Engineer: The target is the putative septation protein SpoVG from Thermoanaerobacter sp., with this sequence: MEITDVRVRKLNEEGKMKAVVSVTFDNEFVVHDIKVIEGQNGLFIAMPSRKTPEGEFKDIAHPINSDTRNKLQSAILKEYEKAKEQEAAHKE

The starting design is a 66-residue minibinder: SREEAIRAIERRYDERMDRLIDEFERRLNAAGGDPEARERVYREFERGMNRIEDEHEAELRAAEAQ

Predicted structure:
Amino acid sequence: MEITDVRVRKLNEEGKMKAVVSVTFDNEFVVHDIKVIEGQNGLFIAMPSRKTPEGEFKDIAHPINSDTRNKLQSAILKEYEKAKEQEAAHKE
Amino acid sequence: SREEAIRAIERRYDERMDRLIDEFERRLNAAGGDPEARERVYREFERGMNRIEDEHEAELRAAEAQ
Repeated sequence: MEITDVRVRKLNEEGKMKAVVSVTFDNEFVVHDIKVIEGQNGLFIAMPSRKTPEGEFKDIAHPINSDTRNKLQSAILKEYEKAKEQEAAHKE
Repeated sequence: SREEAIRAIERRYDERMDRLIDEFERRLNAAGGDPEARERVYREFERGMNRIEDEHEAELRAAEAQ
């Protein structure tokens, strides 16, 4: 499984939720609404979930092991930093 | 006023997010190097965050409809 595209859909300058991203796997499958979150110990990602009719929130797409989570997080954070740098450069 | 209601909604959202993130970091530290425990902590945070986001959107909609 290869991460073939990461798109930063939204950048937030204020608050702890810093970005919303989409990730494409193998040029064939996309997951939307992955969030970049700022904690005290650095940035991390949060996977999307769905609201059930009963009002609960259930997982819909997530890594099933730490190696995959780390790989996904690294790819997303790299693209997030690039997007921030490009946004800053265009404001000159 | 609507403006005061929106500011209160945003403050509550920030407080809830801060509390959830603090809890997440404590629980992640407690899980240590255990991969399965760490993934459970991540998934619990993710569901909690999405609930906060959903409720925040609903509060904003209600305030704007006043």

What does the site look like?

Analyst: The binder lays two helices across the target's strands and loops. On helix 1, Asp18 pairs with target Lys16, and Glu25 hydrogen-bonds to the backbone of target Gln40 and Asn41. Binder Ile21, Phe24, Phe45 and Met49 cover a hydrophobic patch made of target Ile37, Phe44 and Ala46. Helix 2 also runs past target Arg69, Met47, Asp59, Phe57 and Lys51, offering mostly polar side chains. All structures and binding outcomes here are computational estimates, and none has been measured.

Engineer: Each trial edits the incumbent, the best design so far. What happens with Glu46→Leu on the binder's helix 2?

Analyst: It ranks far worse. Glu46 rests against target Ala46 and Met47, hydrogen-bonds to the latter's backbone and forms a salt bridge with target Arg69. The leucine variant has no reliable predicted pose. Leucine can make neither polar contact, so it may cover a backbone group without satisfying it.

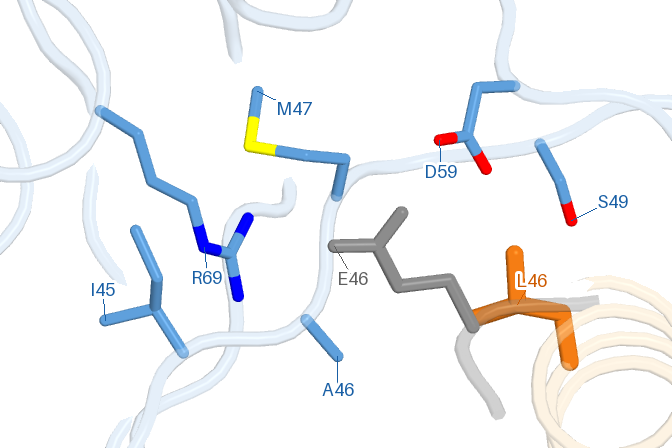
Glu46→Leu is shown near target Ala46, Met47 and Arg69, with the old side chain gray, the new one orange and target residues blue. The close-ups each come from a single predicted structure, whose polar contacts are dashed; only those that persist from model to model count as bonds in the text.

Engineer: What about Glu25→Leu with Asn50→Leu, one on each helix?

Analyst: The pair ranks far worse. Leu25 gives up the backbone hydrogen bonds and only grazes target Gln40. Leu50 keeps contact with target Phe57, but loses asparagine's hydrogen bonds to target Ser49 and the Met47 backbone. Binder Arg51 also loses its bond to target Gly55. The missing polar contacts probably matter, though neither edit can be singled out.

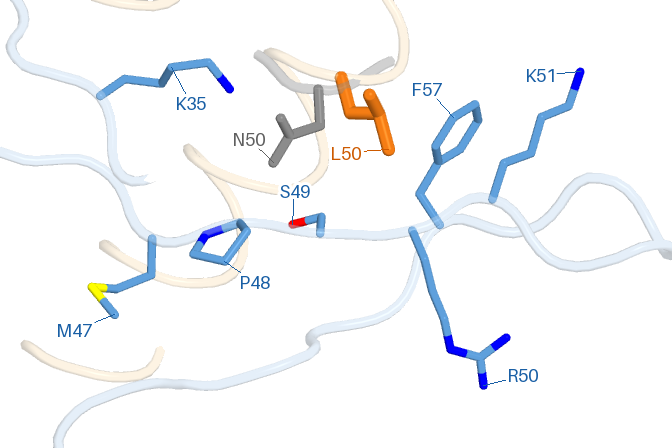
Asn50→Leu is shown with target Met47, Ser49, Arg50 and Phe57.

Engineer: How do Phe45→Trp and Arg47→Trp fare on helix 2?

Analyst: They rank far worse. Trp45 covers the same hydrophobic patch as phenylalanine. Trp47 replaces arginine's salt bridge to target Asp59 with a hydrogen bond, and binder Glu46 now lies close to that aspartate. Removing a positive charge near two acids may be costly, although the extra bulk at 45 could contribute.

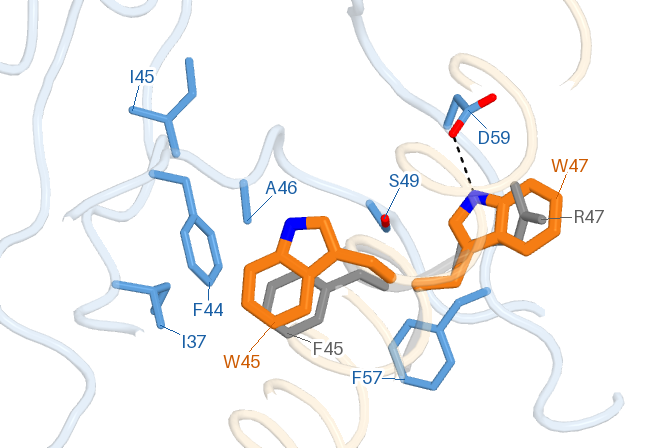
Phe45→Trp and Arg47→Trp appear with target Ile37, Phe44, Phe57 and Asp59.

Engineer: And the charge reversals Glu25→Arg and Arg51→Glu?

Analyst: That design ranks far worse and cannot be placed on the target with confidence. In the incumbent, both residues hydrogen-bond to the target backbone, Glu25 at Gln40 and Asn41, and Arg51, on helix 2, at Gly55. Exchanging acceptor and donor plausibly spoils both matches.

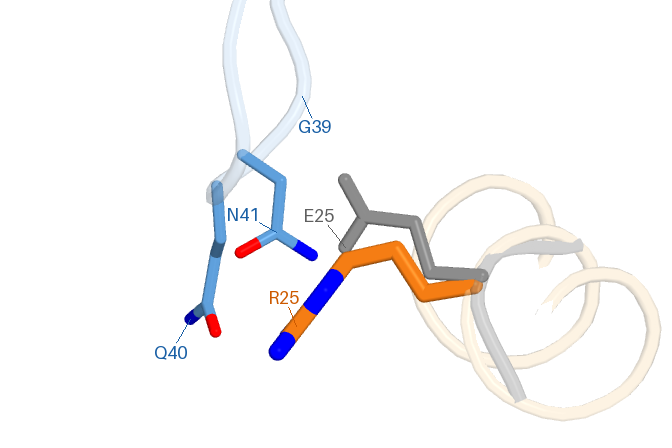
Glu25→Arg is overlaid on the earlier design's pose beside target Gly39, Gln40 and Asn41.

Engineer: What comes of Arg43→His with Arg51→Leu, both on helix 2?

Analyst: The result ranks far worse. His43 hydrogen-bonds to target Asp59 where arginine makes a salt bridge, and binder Arg47 loses its bridge too, while Glu46 sits near that acid. Leu51 still touches target Phe57 but cannot bond to the Gly55 backbone. Either poorer charge balance or lost backbone bonds, including that of binder Asn50, could be responsible.

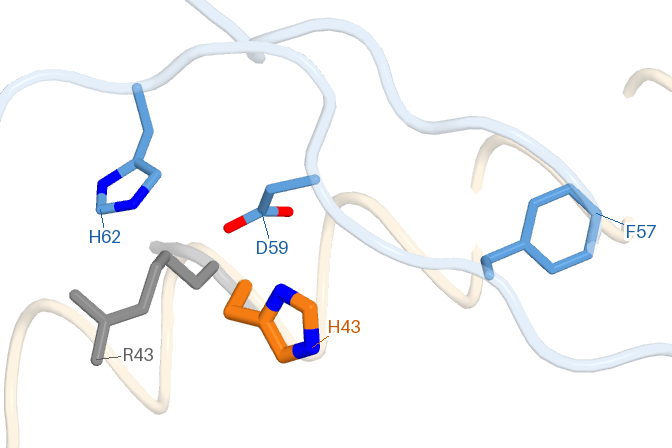
Arg43→His is drawn with target Phe57, Asp59 and His62.

Engineer: How does Tyr42→Trp do on the same helix?

Analyst: It ranks worse. Tryptophan keeps tyrosine's contact with target Arg69 and adds target Phe44. However, binder Glu25 loses its bond to target Asn41, and binder Phe45 leaves target Ala46. The larger ring may shift how the helices sit.

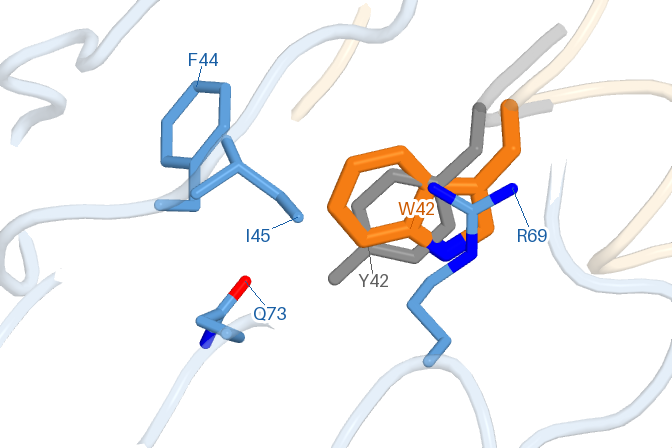
Tyr42→Trp appears beside target Phe44, Ile45 and Arg69.

Engineer: What does Glu25→Phe do on helix 1?

Analyst: The design ranks worse. The ring lies against target Gly39 and Gln40 and reaches Phe44, but the hydrogen bonds to the loop backbone are gone. This single edit suggests that added packing does not replace an acceptor facing backbone NH groups.

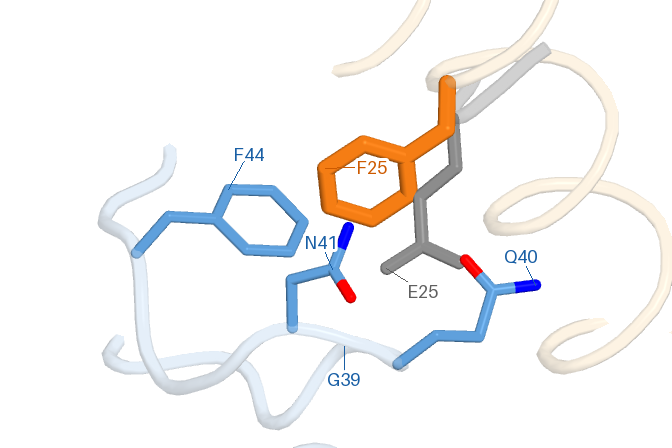
Glu25→Phe is shown with target Gly39, Gln40, Asn41 and Phe44.

Engineer: And Glu25→Lys together with Glu39→His?

Analyst: Together they rank far worse, leaving no dependable pose. Lysine cannot accept the loop's hydrogen bonds, and histidine, early in helix 2, cannot reproduce Glu39's salt bridge to target Arg69. The first loss fits the other edits at 25, but this trial does not separate the two.

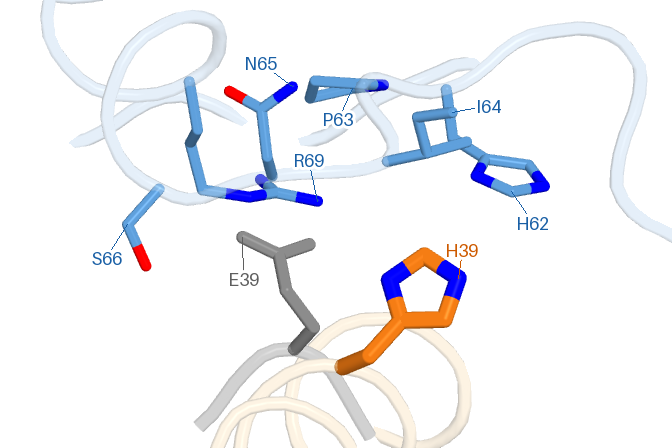
Glu39→His is drawn near target Asn65, Ser66 and Arg69.

Engineer: What about Ile21→Arg with Glu39→Trp?

Analyst: This variant ranks far worse, and its placement is uncertain. In the incumbent, Ile21 on helix 1 nestles against target Lys16 and Ile37. Arginine would bring a positive charge beside a lysine and a hydrophobic surface, while tryptophan might crowd target Arg69. Both explanations are conjecture.

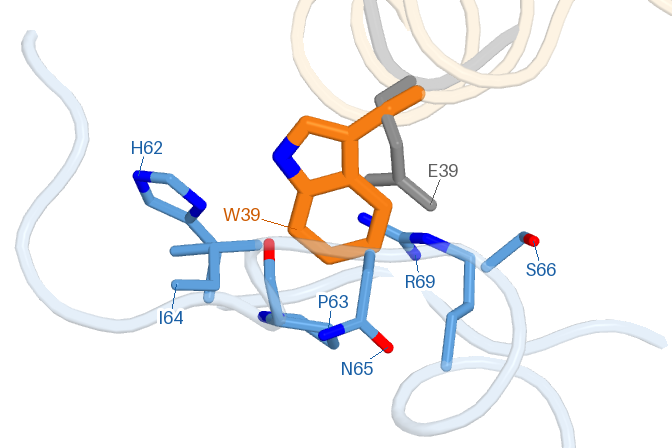
Glu39→Trp is overlaid on the earlier design's pose near target Asn65, Ser66 and Arg69.

Engineer: How does Arg51→Asn compare?

Analyst: It ranks worse. Asparagine keeps the contact with target Phe57 but loses the hydrogen bond to the target's Gly55 backbone, and no other contact changes. Arginine's reach as a donor seems useful, which also fits the trials containing glutamate or leucine here.

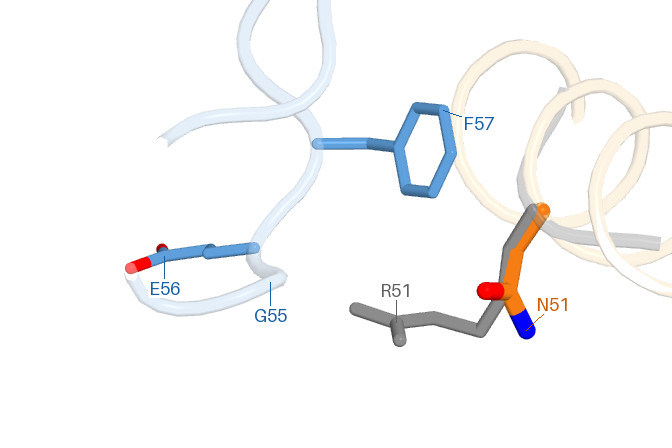
Arg51→Asn appears with target Gly55, Glu56 and Phe57.

Engineer: And Pro35→Ala, near the start of helix 2?

Analyst: The ranking is about the same. Neither residue makes a lasting contact with the target, which probably explains the indifference. The starting design remains the incumbent.

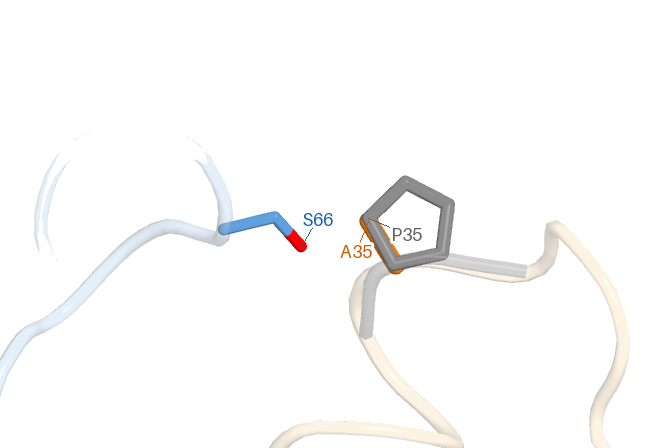
Pro35→Ala is shown with target Ser66.

Engineer: What happens with Glu46→Ser?

Analyst: It ranks better and becomes the incumbent. Serine keeps the packing against target Ala46 and Met47 and the hydrogen bond to the Met47 backbone, while giving up the salt bridge to target Arg69. Elsewhere, binder Asp22 gains a bond to target Gln40, and binder Met49 leaves target Ala46. A small hydroxyl may satisfy the backbone, as leucine cannot, without bringing glutamate's charge near target Asp59.

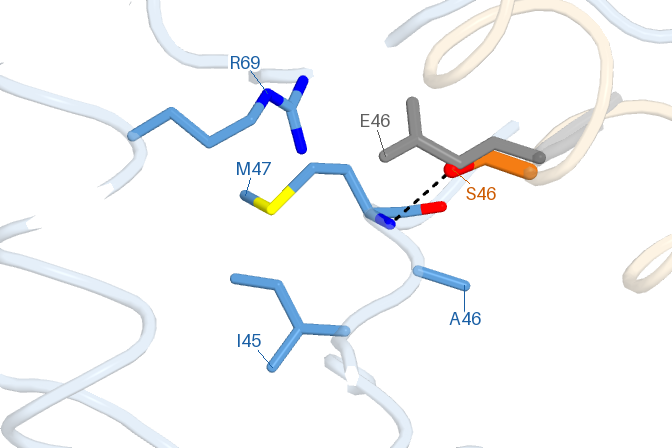
Glu46→Ser is drawn with target Ala46, Met47 and Arg69.

Engineer: With Ser46 carried forward, what does Tyr42→Gln do?

Analyst: It ranks about level and is not kept. Tyrosine in this incumbent touches target Phe44 and Arg69, whereas glutamine touches only the arginine. Binder Phe45 loses some packing as Glu25, Met49 and Glu53 gain some, so the changes may offset each other.

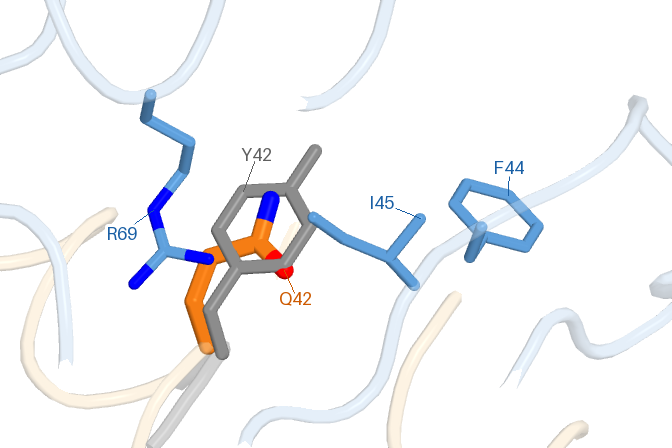
Tyr42→Gln appears beside target Phe44, Ile45 and Arg69.

Engineer: How about Glu39→Leu with Val41→Leu on helix 2?

Analyst: The pair ranks better, and both edits join the incumbent. Leu39 trades the salt bridge for packing against target Asn65 as well as Arg69. Position 41 has no persistent target contact before or after. Leucine may suit the arginine's aliphatic stem at 39 and favor the helix more than valine at 41, but the credit cannot be divided.

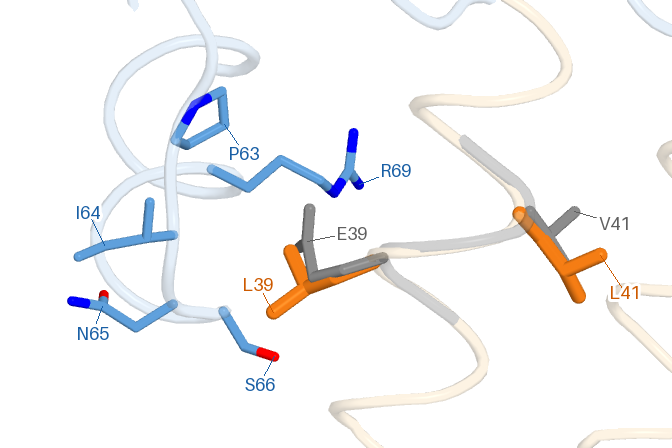
Glu39→Leu and Val41→Leu are shown with target Asn65, Ser66 and Arg69.

Engineer: What follows from Asp14→Arg with Asp54→Tyr?

Analyst: The ranking hardly moves, so the incumbent stays. Position 14, on helix 1, is off the interface with either residue. On helix 2, Tyr54 replaces the salt bridge to target Lys51 with packing against it and still touches target Phe57, possibly an even exchange.

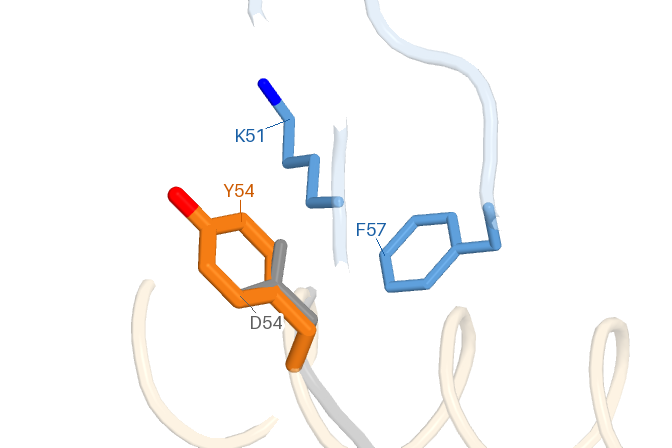
Asp54→Tyr is drawn with target Lys51 and Phe57.

Engineer: And Ile21→Val?

Analyst: It ranks about the same and is not adopted. The shorter side chain keeps target Lys16 but no longer reaches target Ile37, while binder Asp18 adds packing on that lysine. A small hydrophobic trim appears tolerable here.

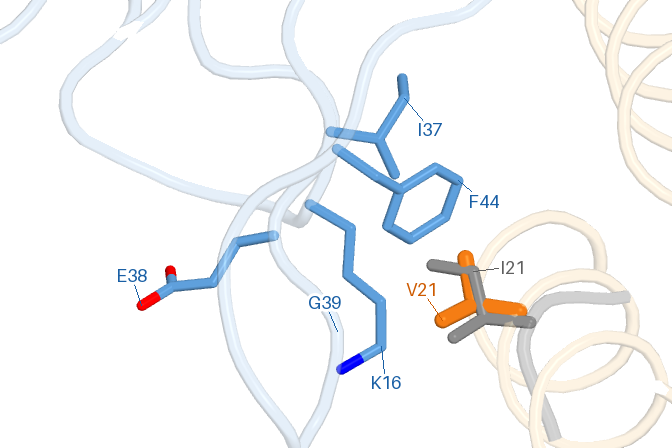
Ile21→Val appears with target Lys16, Ile37 and Phe44.

Engineer: What does Asp54→Tyr do alone?

Analyst: It ranks level with the incumbent, which keeps Asp54. Packing again replaces the salt bridge to target Lys51, and binder Asn50 loses packing on target Ser49 and Phe57. The bridge looks replaceable, and the earlier edit at 14 apparently masks no large effect.

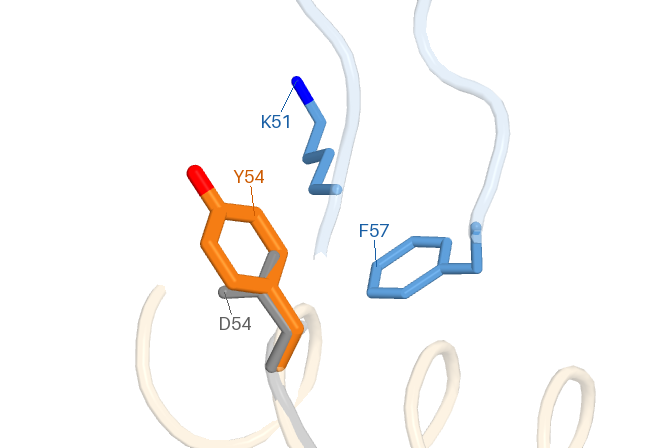
Asp54→Tyr is shown beside target Lys51 and Phe57.

Engineer: How do Phe24→Trp on helix 1 and Ser46→Glu fare?

Analyst: They rank far worse. Trp24 contacts target Phe44 just as phenylalanine does. Glu46 regains the salt bridge to target Arg69, while binder Asn50 loses a hydrogen bond to target Lys35. Undoing the serine edit probably costs something, and tryptophan's bulk may add to it, but the contacts do not explain the size of the drop.

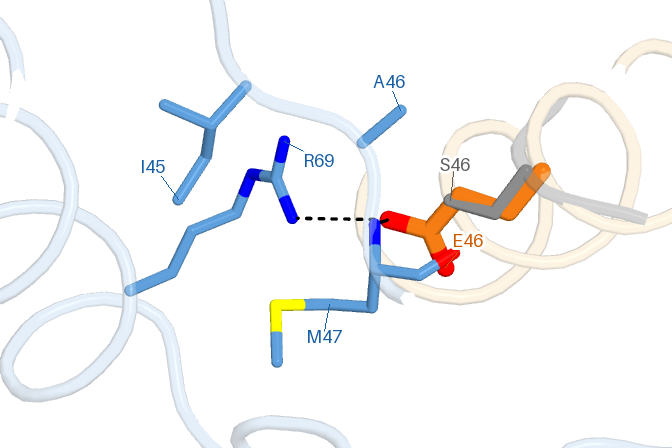
Ser46→Glu is drawn with target Ala46, Met47 and Arg69.

Engineer: What about Phe45→Tyr with Arg47→Ser?

Analyst: That combination ranks far worse. Phe45 covers target Ile37, Phe44 and Ala46, whereas Tyr45 holds no stable contact. Ser47 hydrogen-bonds to target Asp59 and the Phe57 backbone, but the salt bridge is lost. A hydroxyl may be unwelcome on the hydrophobic patch, or the missing charge may matter, as neither edit is tested alone.

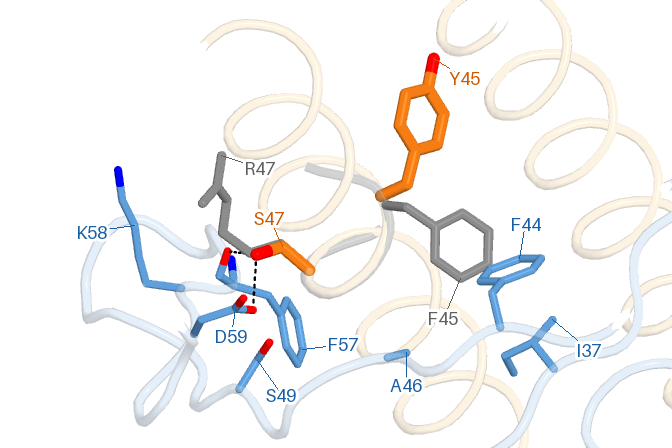
Phe45→Tyr and Arg47→Ser appear with target Ile37, Phe44, Phe57 and Asp59.

Engineer: Which design ranks best overall?

Analyst: The one carrying Glu39→Leu, Val41→Leu and Glu46→Ser. It ranks better than the start, and its interface is predicted with confidence. Its sequence is: SREEAIRAIERRYDERMDRLIDEFERRLNAAGGDPEARLRLYREFSRGMNRIEDEHEAELRAAEAQ

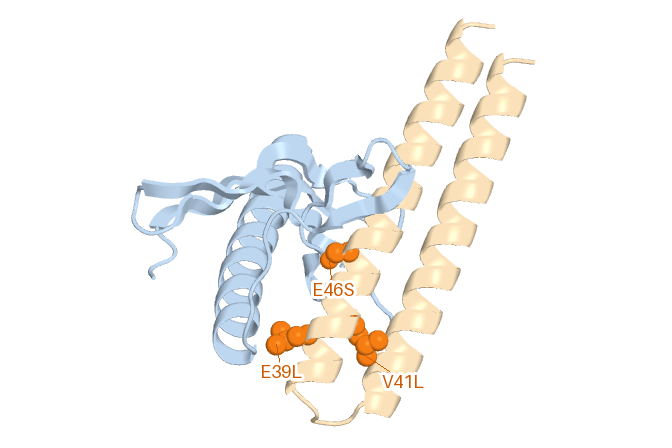
The final complex is shown with the target pale blue, the binder pale orange and the side chains that differ from the start as orange spheres.

Engineer: What does this target want from a binder?

Analyst: The predictions favor side chains that satisfy its exposed backbone. That means an acceptor such as Glu25 for target Gln40 and Asn41, a small polar residue such as Ser46 for target Met47, and a long donor such as Arg51 for target Gly55. Single edits support each of these.

They also favor keeping binder Ile21, Phe24 and Phe45 over the patch around target Ile37 and Phe44, Asn50 bonded to target Met47 and Ser49, and Arg43 and Arg47 near target Asp59, along with leucines at 39 and 41. That evidence comes mostly from paired edits, so it is less certain for any one position.

Salt bridges are not all needed, since the best-ranked design has none to target Arg69, and packing can replace the one to target Lys51. The binder also tolerates Val21, Ala35 and Gln42. The predictions disfavor hydrophobic or positive residues at 25, leucine at 46, tryptophan at 42 and a shorter side chain at 51, as well as combinations that enlarge the central aromatics or remove positive charge beside target Asp59.